Engineer: The target is gluconokinase from Paracoccaceae: MQNVTNPSNLCVLVMGPSGVGKSTFAQALANALNANFIEGDDYHPPENRAAMSAGQPLTDEMRMPWLNTLANAVKTSGIGRDTVFTCSALKLRYRDLLRIGIGDLQLLCLSAPRDLIRARMNARQHFMPAELLDSQIEALEIPTSEENPIMLDMSQDLDANIRIAISELTRRQD

The starting nanobody, numbered sequentially along its chain, is: DVQLQASGGGSVQAGGSLRLSCVASQNIEDLLVLGWYRQVPGSQRERVALIVDEAILYAGSVEGRFTISRDNAKNSIYLQMNNLKPEDSAVYYCRAVTFSGYWGQGTQVTVSS

Analyst: Every structure and effect described here comes from a computed prediction of the interface, not from measurement.

Engineer: What do L32F, L57Y and F99W do in the first trial?

Analyst: Together they underperform the starting sequence badly in silico. Originally, Leu32 in CDR1 rests against target Ile162 and Arg163, Leu57 in CDR2 meets target Gln173, and Phe99 in CDR3 grazes target Asn31. All three side chains grow, so crowding is plausible, but the variant has no reliable placement to confirm it.

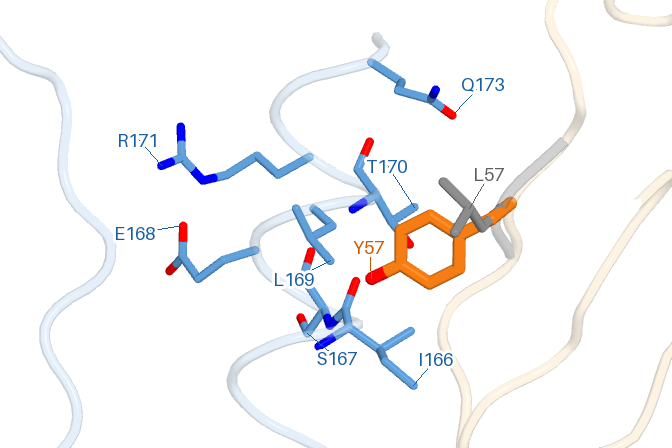
L57Y is overlaid on the earlier pose near target Ile166 to Arg171 and Gln173, with the old side chain gray, the new one orange and target residues blue. Only one of the repeated predictions is pictured each time, with dashes for its possible hydrogen bonds; some don't hold up in repeat predictions, and the text doesn't count them.

Engineer: What about V52P in CDR2 with G101N in CDR3?

Analyst: The pair underperforms by a wide margin. Binder Val52 lies against target Arg163 and Ile166, while binder Gly101 skims target Asn31. Adding proline and removing glycine both restrict the backbone, which might distort the loops, though the new contacts are uncertain.

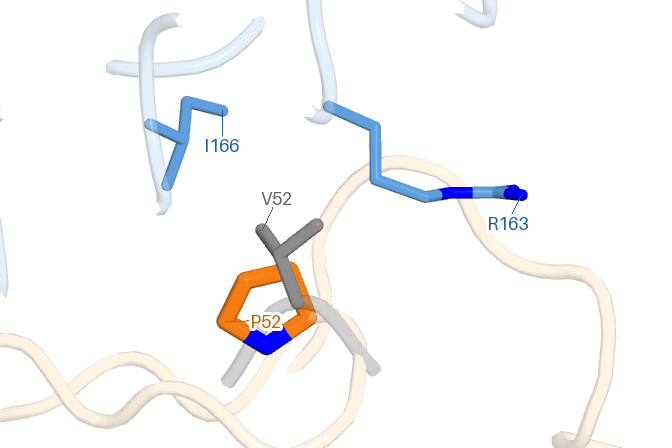
V52P is shown with target Arg163 and Ile166.

Engineer: And L32R with I56Y?

Analyst: This variant heavily underperforms, with no dependable docking. Arginine at binder position 32 would put a positive charge beside target Arg163 and the nonpolar Ile162, a likely mismatch. Binder Ile56 only brushes target Thr170, but its replacement could also contribute.

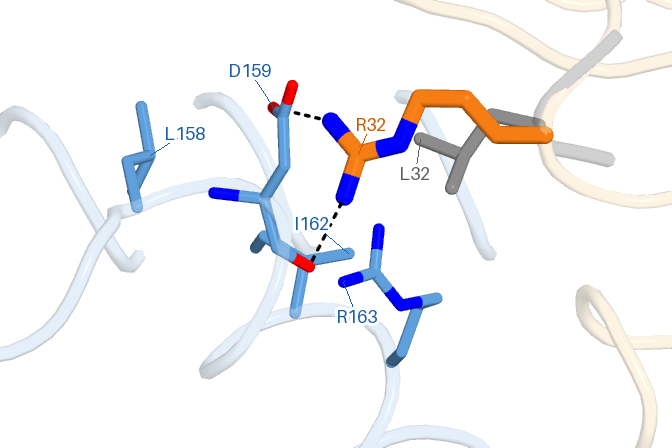
L32R is shown with target Leu158, Asp159, Ile162 and Arg163.

Engineer: How does A55S in CDR2 fare?

Analyst: It outperforms the start in silico and becomes the parent sequence. Alanine touches target Ser167 and Thr170, whereas serine keeps only Thr170. A small hydroxyl group may suit this polar patch of helix, but no new hydrogen bond appears, so the contacts leave the gain unexplained.

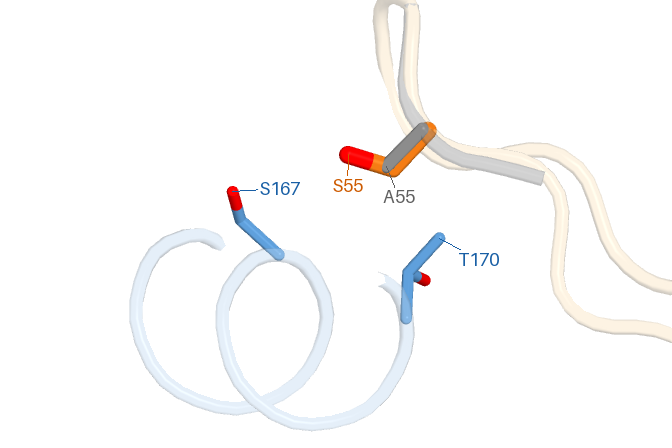
A55S appears beside target Ser167 and Thr170.

Engineer: What comes of F99V and S100N in CDR3?

Analyst: They outperform the parent sequence, and both carry forward. Binder residue 99 hydrogen-bonds through its backbone to target Asn31 before and after, so that bond needs no aromatic ring. Binder residue 100 stays in marginal contact with the same asparagine. The unchanged contacts do not reveal which substitution helps.

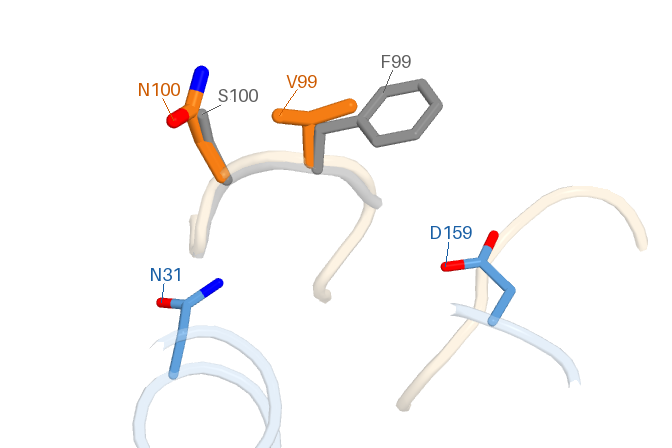
F99V and S100N are drawn with target Asn31 and Asp159.

Engineer: What happens with D53S and V97D?

Analyst: The design underperforms severely and cannot be placed with confidence. Binder Asp53 in CDR2 forms a salt bridge with target Arg163, which serine cannot replace. Binder Val97 in CDR3 covers target Ala32, where aspartate would press a charge against a methyl group. Either change could be costly.

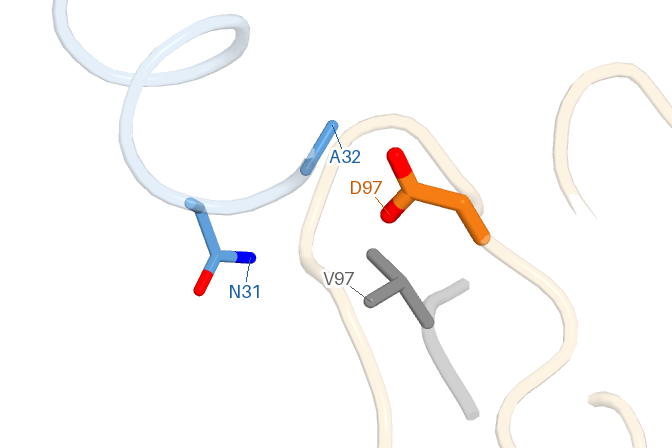
V97D is shown with target Asn31 and Ala32.

Engineer: And V52A alone?

Analyst: It underperforms the parent sequence. Alanine keeps target Ile166 but no longer reaches Arg163. Elsewhere, binder Leu32 gains target Asp159 and binder Ser55 loses target Thr170. The shorter side chain seems to shift the fit unfavorably in this background.

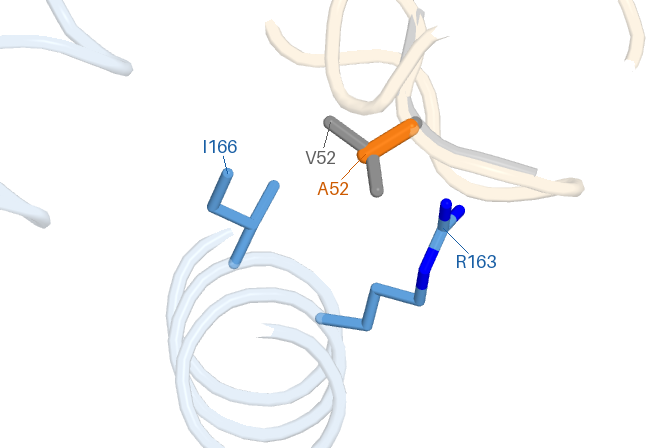
V52A appears with target Arg163 and Ile166.

Engineer: How about V52I at the same position?

Analyst: Isoleucine underperforms by a large margin. Valine already touches target Arg163 and Ile166, so there may be no room for another carbon against that helix. This remains an inference, as no trustworthy complex emerges.

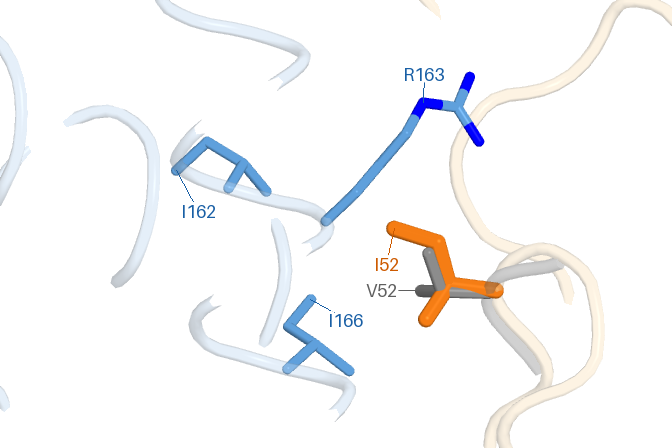
V52I is drawn with target Ile162, Arg163 and Ile166.

Engineer: What is the effect of L50A, Y58S and G101R?

Analyst: They greatly underperform, leaving the binder's position unresolved. In the parent sequence, Leu50 makes hydrophobic contact with target Leu33, the Tyr58 backbone hydrogen-bonds to target Gln173, and Gly101 grazes target Asn31. Trimming the two CDR2 side chains may remove support, while arginine adds bulk and charge. Their effects cannot be separated.

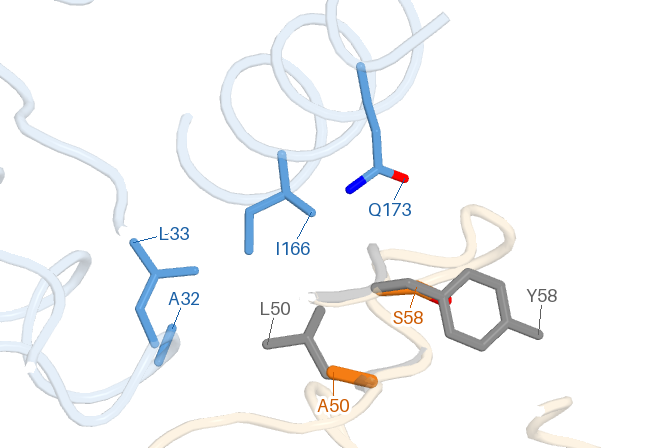
L50A and Y58S are overlaid on the earlier pose with target Ala32, Leu33, Ile166 and Gln173.

Engineer: And L32F with S55A?

Analyst: This pair also falls far below the parent sequence in silico, without a settled pose. S55A undoes the earlier gain beside target Thr170, and phenylalanine puts a rigid ring where binder Leu32 meets target Ile162 and Arg163. Both trials containing L32F fare poorly, though neither isolates it.

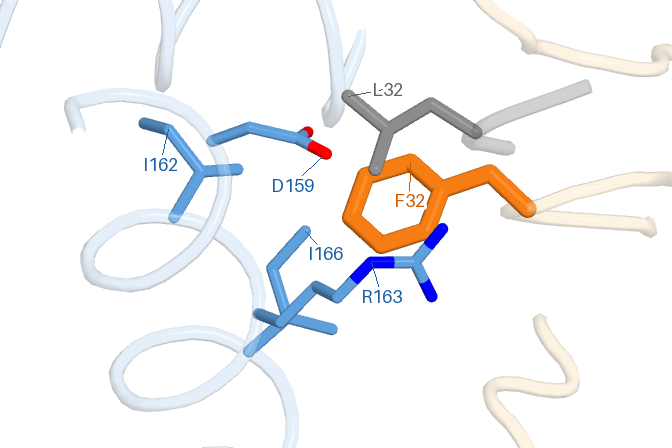
L32F is shown with target Asp159, Ile162, Arg163 and Ile166.

Engineer: What do V33T, V52A and V99S do together?

Analyst: The combination outperforms the parent sequence and replaces it. In CDR1, Thr33 keeps valine's contact with target Ala32 and adds a hydrogen bond to its backbone, as threonine offers a hydroxyl on a similar shape. Binder Ala52 again keeps target Ile166 and loses Arg163, while binder Ser99 retains the backbone bond to target Asn31. Binder Leu32 also gains target Asp159, and binder Leu50 gains target Ile166. Since V52A alone underperforms, its companions apparently offset or alter its effect, perhaps through the new hydrogen bond.

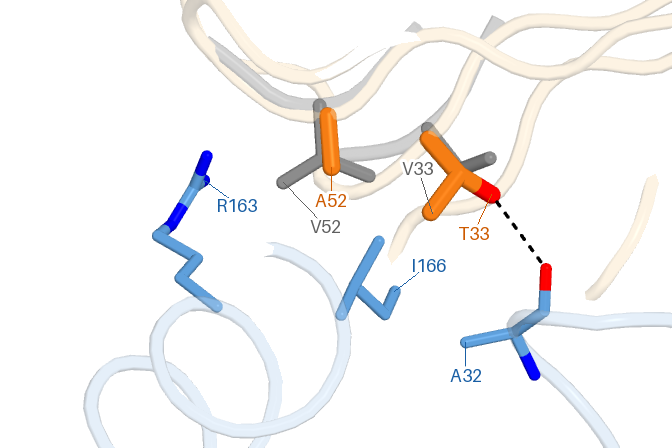
V33T and V52A appear with target Ala32, Arg163 and Ile166.

Engineer: What does R95A in CDR3 do?

Analyst: It underperforms drastically. Binder Arg95 hydrogen-bonds to both the backbone and side chain of target Asn31 and leans on Asn34. Alanine lacks that reach and those donors, and no convincing complex remains, suggesting that this arginine is an anchor.

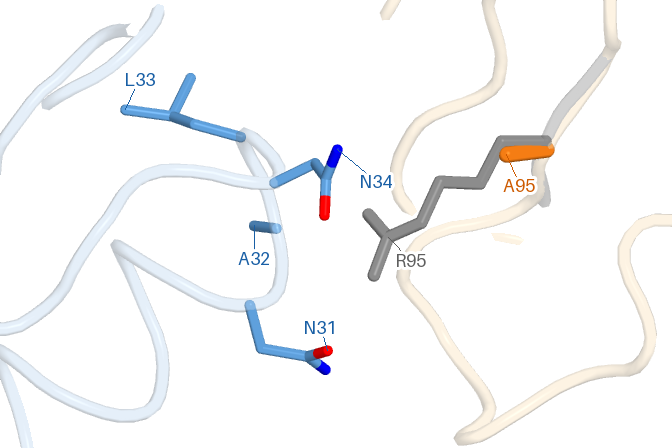
R95A is overlaid on the earlier pose with target Asn31, Ala32, Leu33 and Asn34.

Engineer: And G101L?

Analyst: Leucine strongly underperforms, with no reliable placement. Binder Gly101 has only glancing contact with target Asn31, which hardly explains the loss. Every variant replacing it fares poorly, so the loop may need glycine's small size or backbone freedom.

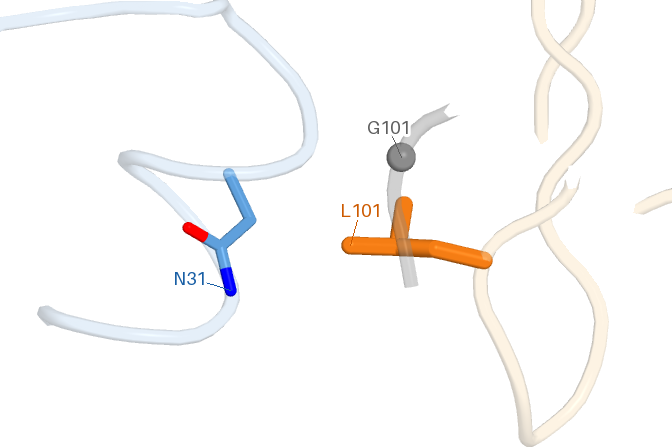
G101L is shown beside target Asn31.

Engineer: How does L57H fare?

Analyst: It underperforms by a long way. Binder Leu57 now lightly touches target Leu10, Leu33, Leu169, Thr170 and Gln173. A polar ring may suit that leucine-rich patch less well than an aliphatic chain does, but histidine's own contacts are unresolved.

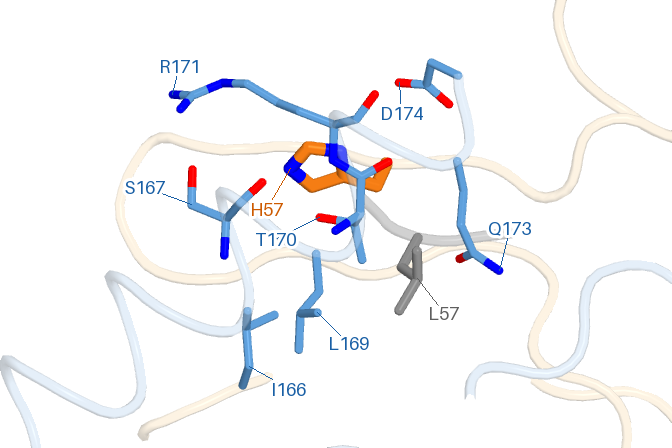
L57H appears with nearby target residues, including Leu169, Thr170 and Gln173.

Engineer: What about L31F in CDR1 with T98D in CDR3?

Analyst: The variant roughly matches the parent sequence in silico and is not kept. Binder residue 31 loses its faint contact with target Arg163. Binder Asp98 starts to brush target Asn31, while binder Ser99 loses its backbone bond to that residue. Both substituted positions seem peripheral.

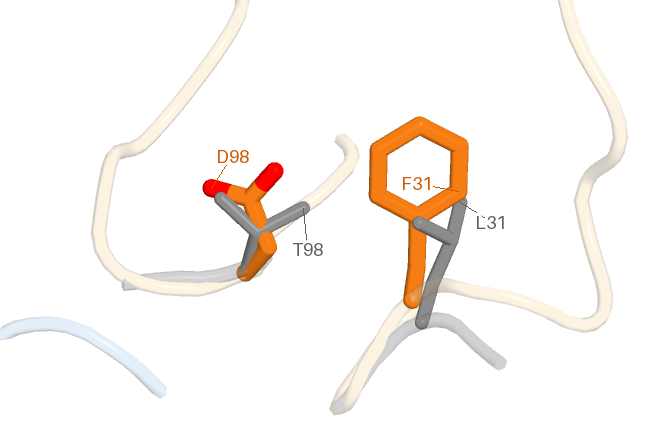
L31F and T98D are shown, with no target residue close enough to draw.

Engineer: What happens with T33L and S55Q?

Analyst: They underperform sharply, and the docking becomes uncertain. Leucine removes the hydroxyl available to binder Thr33 for bonding to the target Ala32 backbone. Glutamine lengthens the side chain facing target Thr170. A lost bond, crowding or both could be responsible.

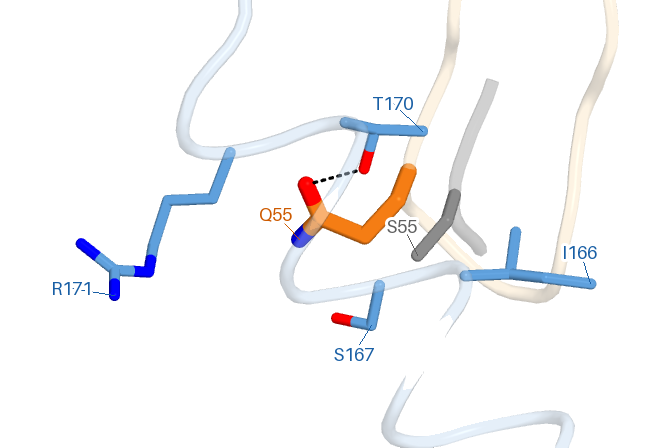
S55Q is drawn with target Ile166, Ser167, Thr170 and Arg171.

Engineer: And L50F, A52W and D53E, all in CDR2?

Analyst: This set underperforms severely, giving no credible pose. Binder Leu50 and Ala52 share target Ile166, with Leu50 also meeting target Leu33, so aromatic replacements may overfill the space. Glutamate preserves the charge of binder Asp53, but its extra length could misalign the salt bridge to target Arg163.

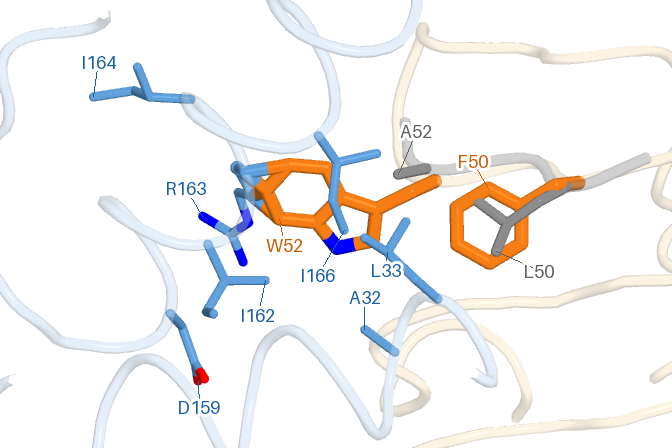
A52W and L50F appear with target residues including Leu33, Ile162, Arg163 and Ile166.

Engineer: What do A52V, L57T and V97L give?

Analyst: They greatly underperform the parent sequence. Valine restores bulk against target Ile166, threonine shortens the side chain near the target's leucine patch, and leucine enlarges the one on target Ala32. With no dependable structure, the loss cannot be assigned to any one substitution.

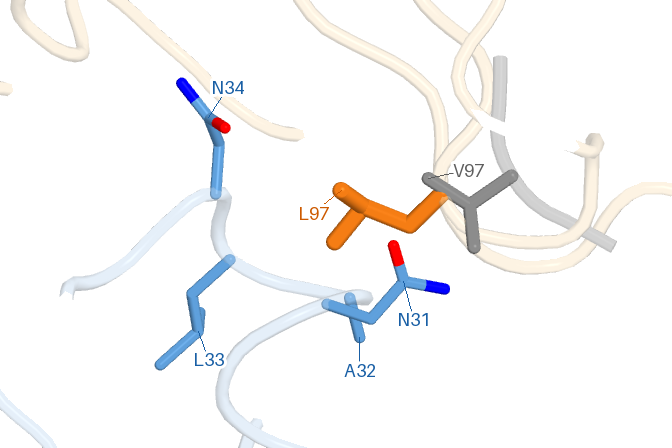
V97L is overlaid on the earlier pose with target Asn31, Ala32, Leu33 and Asn34.

Engineer: Which design is best overall?

Analyst: The one carrying V33T, V52A, A55S, F99S and S100N, which far outperforms the start in silico and has a confidently predicted interface.

Its sequence is: DVQLQASGGGSVQAGGSLRLSCVASQNIEDLLTLGWYRQVPGSQRERVALIADESILYAGSVEGRFTISRDNAKNSIYLQMNNLKPEDSAVYYCRAVTSNGYWGQGTQVTVSS

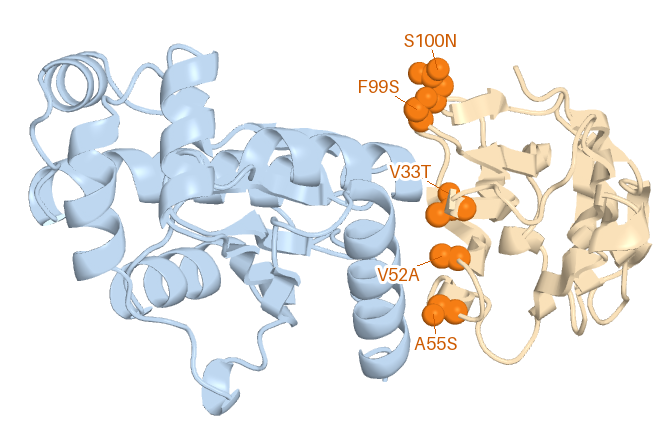
The whole final complex shows the target in pale blue, the binder in pale orange and side chains that differ from the start as orange spheres.

Engineer: What does this target want from a binder?

Analyst: Along target Asn31 to Asn34, the predictions favor hydrogen bonds with compact packing. The binder supplies bonds from Arg95, Thr33, Tyr37 and the backbone of residue 99, with packing from Val97 and Trp103.

Along the target helix from Asp159 to Thr170, they favor binder leucines at 32, 50 and 57, small residues at 52 and 55, and Asp53 opposite target Arg163. Alanine at 52 is favored only alongside its companion substitutions. Binder framework residues Gln44 and Arg47 pair with target Arg81 and Asp82, though no trial tests them.

The predictions disfavor removing binder Arg95, replacing Gly101, putting histidine at 57 or exceeding valine's size at 52. On the weaker evidence of combined substitutions, they also discourage extra bulk at 32, 33, 50, 55 and 97, and charge at 32 or 97.